# Nanobody variants against a Chryseobacterium 2'-5' RNA ligase

The target was a 2'-5' RNA ligase from an unclassified Chryseobacterium, possibly a single domain of it.

Target sequence: MREFTEKDLYELAEKIEEFKAKNSQAIKQPHITIGYQGDIESTNYANQIANRLTESGNNIESIILFSSGNAEDHYSISSAPDNSILVEIFSEK

Starting nanobody, numbered sequentially like the target: QVQLQESGGGLVQAGGSLTLSCAVSGLTSGIKITGWFRQAPGKEREFVAAINRSGYYTYYTDSVKGRFTISRDNAKNTVFLQMNSLKPEDTAVYYCAATTNPYLDAAYNPEVYGYWGQGTQVTVSS

Modelled complex:
């Protein structure tokens, strides 16, 4: 099972801030939606990420089952339908 | 410190419609999901529908899909359940519930919800 480390948190936080800066007109909500693929490993990884982002002062509004994308990256960042930031967490393959 | 108050229940003929309302008040800032449950006499409380705070993500039990619609008006802190094509099997006490848990796919589980309304009776006659 993947561990979400302090280094991983720093990198994710930087990617979120870069995404906000590049997409300031699209992101109207200051909260994060987490999507994950529902297997045991990705659920555990999503829980770690949600906990660490919350401890860092982020607002996690929704965590949803989201079956899309490939496992090449651990996660991706995009706009959610509610104009929040979507962090989609992929299963390990 | 969260209060939920249901309204809109009543007696209706099969094929008819009702709209239930759930007014949410108190310290609501931590509430992530609001849902509806129902309990018929002699049966366990069952999940009906849930909606996240933004209103964009919804979840329904299979038996109500296409007939029931959950929605919300965040300006009024109110969640609605529009019930159409009602059947005698929909007869139950309907409960509004709220949780700080953001996991929408856990919303079916009543143990996830920390706040409950008093319930409103819906009776569908043939």
């Amino acid at each position: 099972m993947r561990e979400f480390t302090e280094k991983d948190l720093y990198e994710l936080a930087e990617k979120i801030e870069e995404f906000k800066a590049k997409n300031s007109q699209a992101i109207k909500q200051p909260h994060i939606t987490i999507g994950y693929q529902g297997d045991i490993e990705s659920t555990n990884y999503a829980n770690q990420i949600a906990n660490r982002l919350t401890e860092s002062g982020n607002n996690i509004e929704s965590i949803i089952l989201f079956s899309s994308g490939n496992a090449e990256d651990h996660y991706s960042i995009s706009s959610a339908p509610d104009n929040s930031i979507l962090v989609e967490i992929f299963s390990e393959k | 410190q969260v209060q939920l108050q249901e309204s809109g229940g009543g007696l209706v003929q099969a094929g008819g419609s009702l709209t239930l309302s759930c007014a949410v008040s108190g310290l609501t800032s931590g509430i992530k999901i609001t849902g509806w449950f129902r309990q018929a006499p002699g049966k366990e409380r069952e999940f009906v529908a849930a909606i996240n705070r933004s209103g964009y993500y919804t979840y329904y039990t299979d038996s109500v899909k296409g007939r029931f619609t959950i929605s919300r008006d965040n300006a009024k802190n109110t969640v609605f359940l529009q019930m159409n094509s009602l059947k005698p099997e929909d007869t139950a006490v309907y409960y509004c519930a709220a949780t700080t848990n953001p996991y929408l796919d856990a919303a079916y589980n009543p143990e996830v919800y920390g706040y409950w309304g008093q319930g409103t009776q819906v009776t569908v006659s043939s």

All structures and outcomes here are computed predictions, and none was tested by experiment.

## CDR2 beside target E61

The nanobody mutation R53→K scored above the starting design and became the parent. Arginine had formed a salt bridge with target E61, whereas lysine only packed against it. Nearby, nanobody S54 left target D82 and hydrogen-bonded to E61, while nanobody Y57 and D105 gained packing on target S62 and Y36, respectively. The salt bridge was evidently dispensable, and the benefit may have come from these surrounding adjustments.

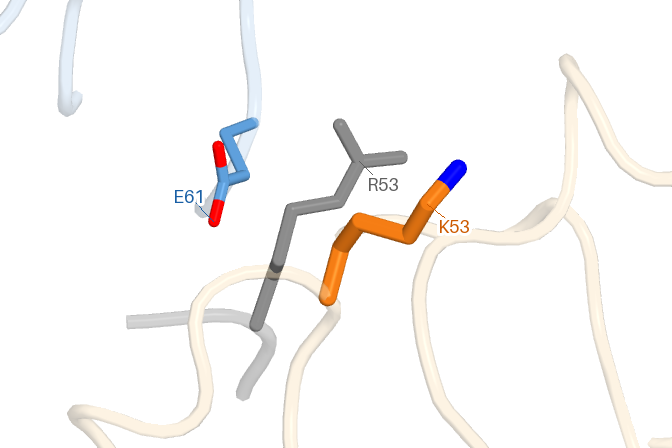
R53→K beside target E61, with the old side chain in gray, the new one in orange and target residues in blue. In every panel, a dashed line is a polar contact in that particular model; the discussion ignores those that don't recur across predictions.

## CDR3 against the target's helix and strands

Y103→T scored far below the parent. The tyrosine had packed against target Y36, T43 and I63 and hydrogen-bonded to N47, spanning strand and helix residues. Threonine only grazed Y36 and I63, and nanobody D105 also lost its packing on Y36. The short side chain probably could not fill the space.

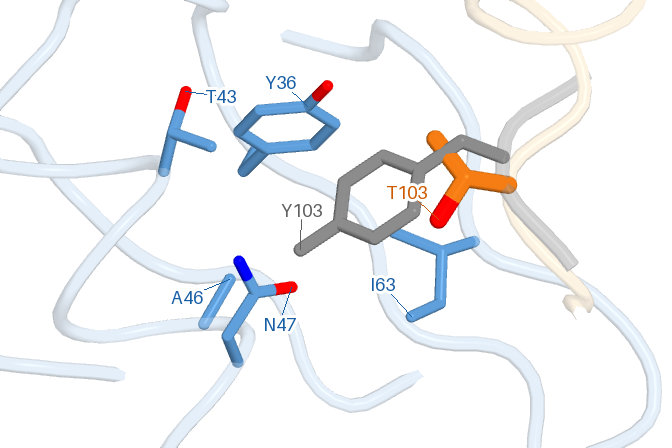
Y103→T with target Y36, T43, A46, N47 and I63.

Together, P102→Y and Y103→M also landed far below the parent. The proline had packed on target S62 and I63 and made a backbone hydrogen bond with I63. This variant had no reliable predicted pose, so the loss could not be assigned to either the added bulk at 102 or the missing ring at 103.

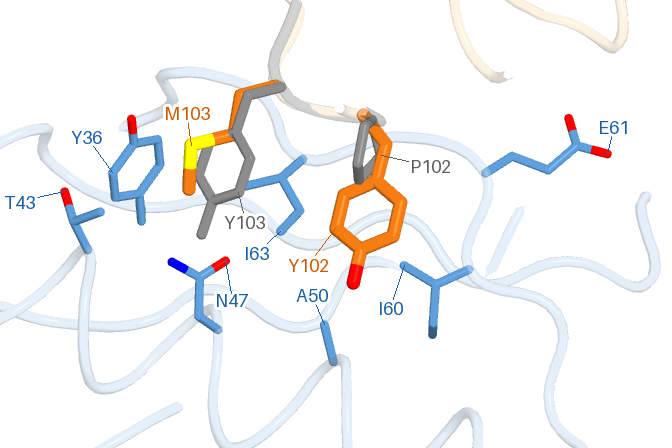
P102→Y and Y103→M with target Y36, T43, N47, A50, I60, E61 and I63.

Y103→F scored above the parent and replaced it. Removing the hydroxyl cost the hydrogen bond to target N47, but the ring kept its contacts with Y36, T43 and I63 and now packed against A46 and N47 too. This suggested that the site valued a close-fitting nonpolar ring over a polar tip.

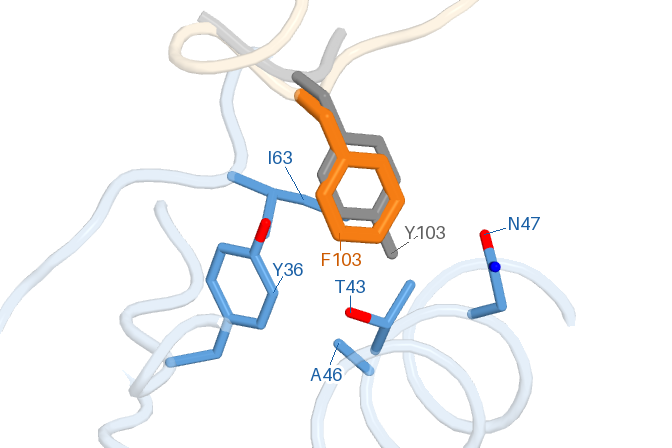
Y103→F with target Y36, T43, A46, N47 and I63.

With D105→I, the design fell far below the parent. Aspartate had hydrogen-bonded to target Y36 and packed against Y36 and L65. Isoleucine cannot make that side-chain bond, and the variant could not be placed on the target with confidence. Nonpolar neighbors apparently did not make this a site for a hydrophobic residue.

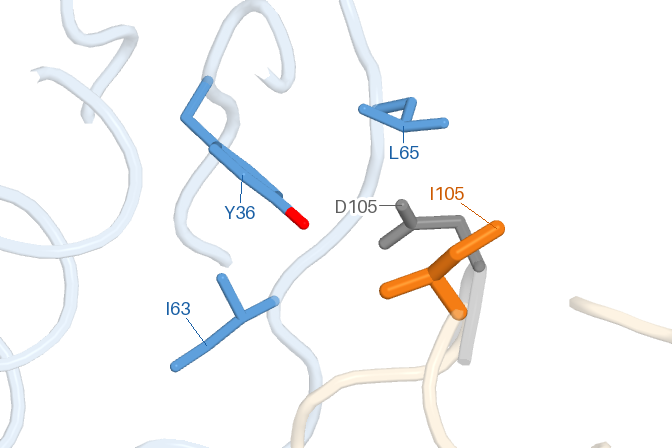
D105→I with target Y36, I63 and L65.

## CDR2 across the target's loops

The pair K53→F and Y56→F scored above the parent and was carried forward. F53 packed against target E61, as the lysine had. F56 kept the tyrosine's packing on target P81 and D82 but gave up its hydrogen bond to the P81 backbone, and nanobody Y57 lost its contact with target S62. The contacts did not explain the gain, and neither mutation could be credited alone.

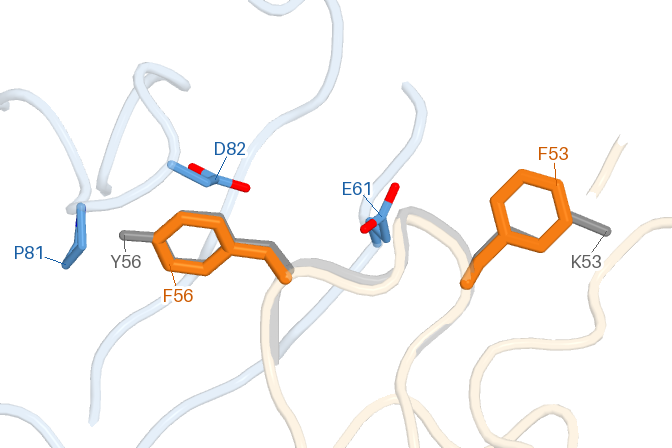
K53→F and Y56→F with target E61, P81 and D82.

Combining F56→A with Y57→D gave a variant far below the new parent. The two rings had rested on the target, F56 on P81 and D82 and Y57 on I64, and no dependable pose remained without them. Lost packing surface and a new negative charge near acidic target residues were both plausible causes.

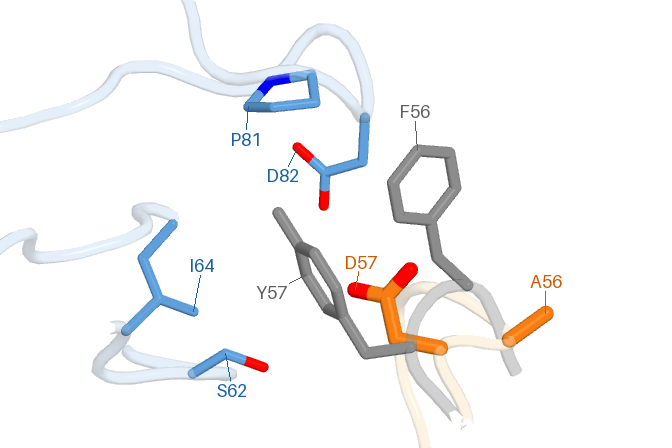
F56→A and Y57→D laid onto the parent's pose, with target S62, I64, P81 and D82.

S54→Y with F56→L scored far below the parent. The serine had hydrogen-bonded to target E61 through both its backbone and its side chain, and the binding pose now became uncertain. Tyrosine might have crowded that spot, but the simultaneous loss of the ring over target P81 and D82 left the cause open.

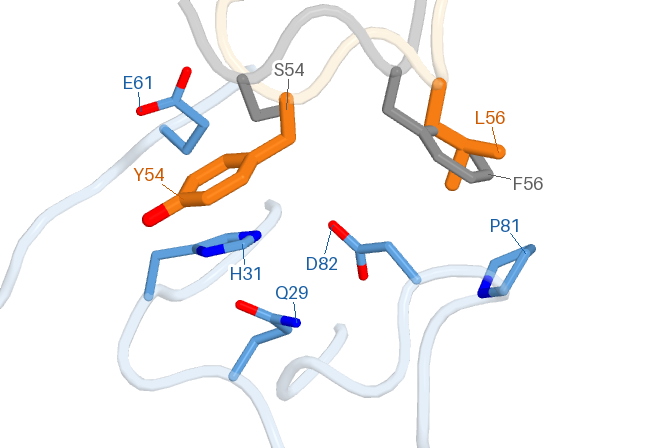
S54→Y and F56→L with target Q29, H31, E61, P81 and D82.

On its own, F56→L still came out far below the parent. Leucine packed against the same target residues, P81 and D82, and nanobody F53 even gained a backbone hydrogen bond to target E61, so the contacts gave no clear reason. A flat aromatic face may fit the proline better than a branched chain does. The previous variant's drop therefore could not be pinned on S54→Y.

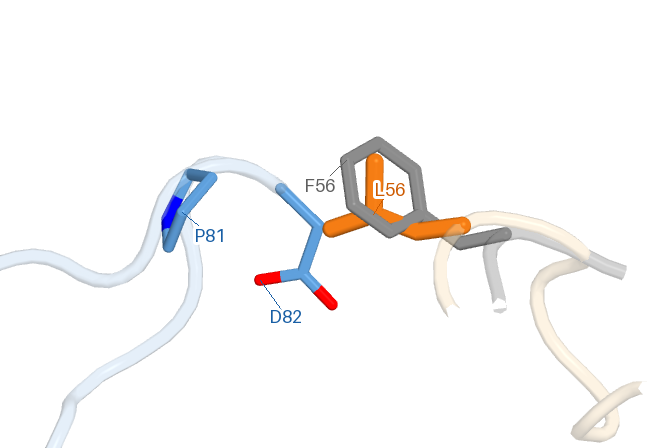
F56→L with target P81 and D82.

## Polar contacts at target Y36 and E61

D105→K scored below the parent. Lysine lost the hydrogen bond to target Y36 and only brushed Y36, G38 and L65. Since isoleucine had also fared poorly here, the position seemed to need a short hydrogen-bond acceptor, which neither replacement supplied.

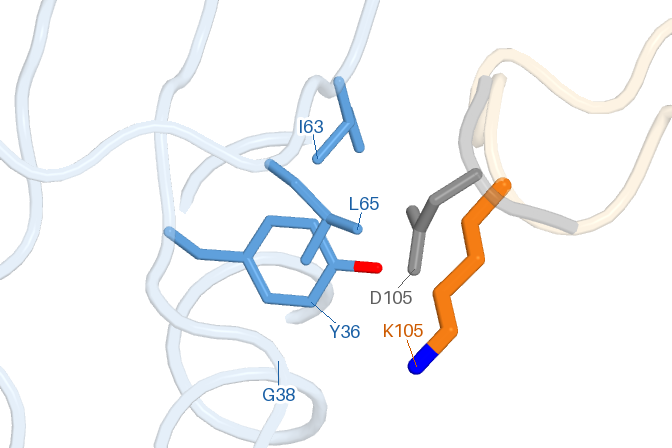
D105→K with target Y36, G38, I63 and L65.

S54→N likewise finished below the parent. Asparagine kept the backbone hydrogen bond to target E61 and packed against that residue, but its side chain bonded to target D82 instead. Nanobody N52 also lost its hydrogen bond to E61. The new link to D82 apparently did not make up for the thinner network around E61.

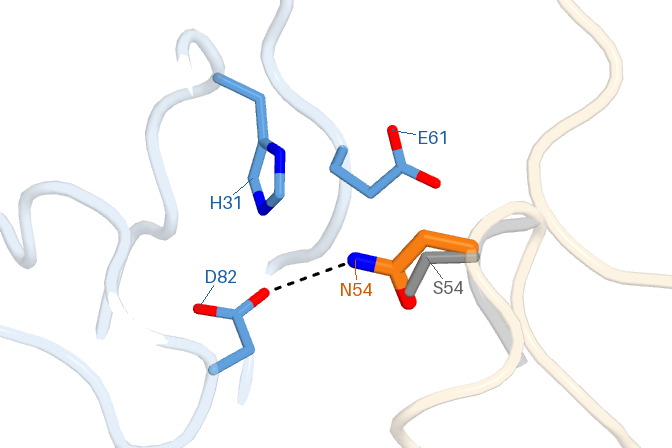
S54→N with target H31, E61 and D82.

## CDR3 along the target's I63 strand

L104→F scored about level with the parent, which was retained. The backbone hydrogen bond with target I63 survived, although the leucine's packing on S62 and I64 was lost. Nanobody Y57 regained contact with target S62 and may have compensated. The backbone seemed to matter more here than the exact side chain.

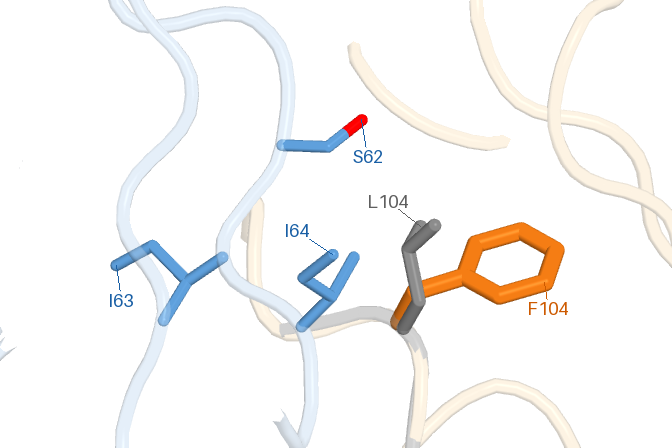
L104→F with target S62, I63 and I64.

The double mutation P102→L and L104→I came in below the parent. Both positions kept their backbone bonds with target I63, but L102 traded S62 for I60 and E61, and I104 no longer reached I64. Although nanobody Y57 picked up target S62, nanobody K32 and F53 lost their packing on target E61, and N52 lost its hydrogen bond to it. The larger residue at 102 may have displaced them, though the two mutations were not separated.

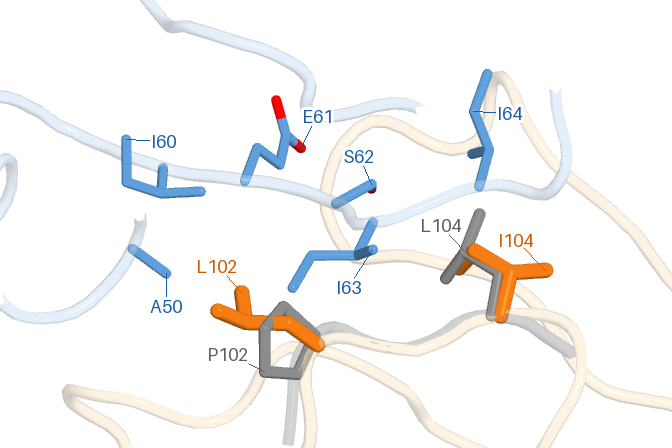
P102→L and L104→I with target A50, I60, E61, S62, I63 and I64.

F103→H scored below the parent. Histidine hydrogen-bonded to target Y36 and N47 and still packed on Y36 and I63, while nanobody Y57 gained contact with target S62. However, the smaller ring lost the packing on target helix residues T43, A46 and N47. As with tyrosine, polar bonds appeared to be worth less than phenylalanine's broader packing.

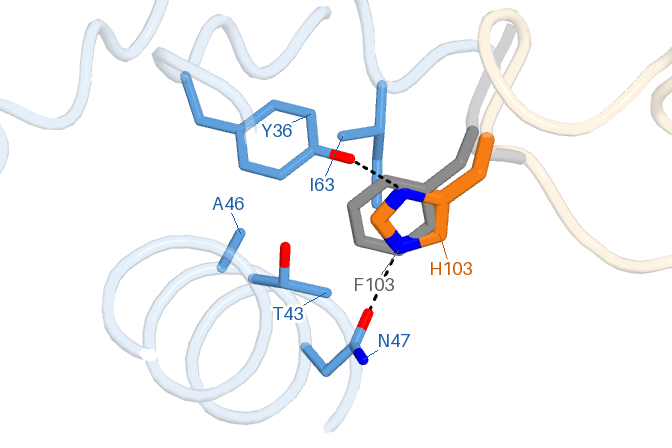
F103→H with target Y36, T43, A46, N47 and I63.

P102→I dropped the design far below the parent. In place of the proline's packing on target S62 and I63 and its backbone bond with I63, there was no trustworthy pose. Every variant that replaced this proline had lost ground, suggesting that its compact, rigid ring helped seat CDR3 against the strand.

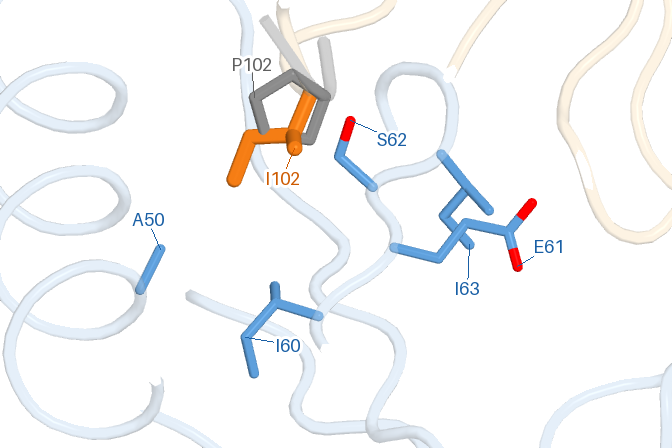
P102→I with target A50, I60, E61, S62 and I63.

## CDR2 at target E61 and S62

N52→F scored far below the parent. Asparagine had hydrogen-bonded to both target E61 and S62. Phenylalanine is bulkier and its side chain can make neither bond, which probably explained why no convincing pose was found.

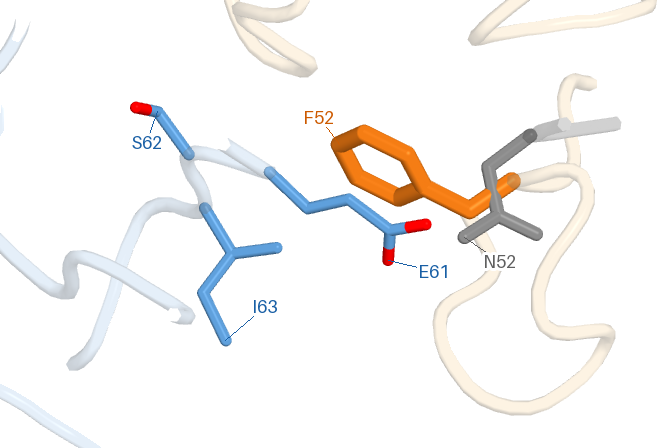
N52→F with target E61, S62 and I63.

## What the target wants from a binder

The best design carried R53→F (by way of lysine), Y56→F and Y103→F. It scored far above the starting nanobody and had a confidently predicted interface.

Final sequence: QVQLQESGGGLVQAGGSLTLSCAVSGLTSGIKITGWFRQAPGKEREFVAAINFSGFYTYYTDSVKGRFTISRDNAKNTVFLQMNSLKPEDTAVYYCAATTNPFLDAAYNPEVYGYWGQGTQVTVSS

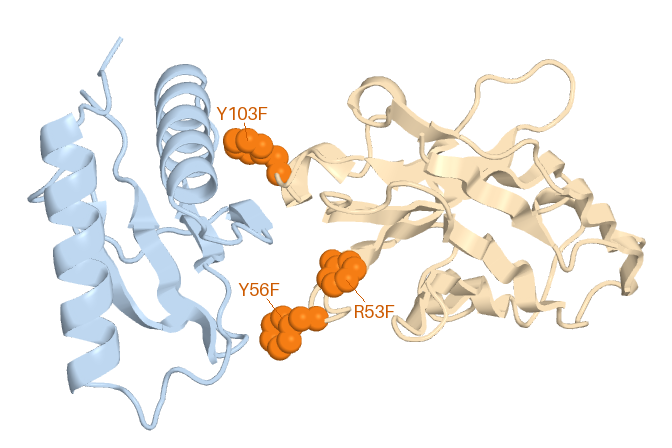
The whole final complex, with the target in pale blue, the nanobody in pale orange and the side chains that differ from the start as orange spheres.

In CDR3, the predictions favored backbone pairing of positions 102 and 104 with target I63. Proline was preferred at 102, while 104 accepted leucine or phenylalanine. Position 103 did best with a nonpolar aromatic ring spanning target Y36, I63 and the helix at T43, A46 and N47. Position 105 favored aspartate, bonded to target Y36.

In CDR2, the predictions favored small polar residues, N52 bonded to target E61 and S62 and S54 bonded to E61. Around them lay aromatic rings, with F53 on target E61, F56 on P81 and D82, and Y57 on I64, though only the ring at 56 was tested by a lone replacement. K32 in CDR1, never mutated, hydrogen-bonded to target N59 and the I60 backbone and packed on E61.

The changes to avoid, by these predictions, were larger residues at 52, 54 or 102, smaller or more polar ones at 103, loss of the ring at 56, and a hydrophobic or positive residue at 105. Extra hydrogen bonds did not reliably help when they came at the cost of packing or of the network around target E61.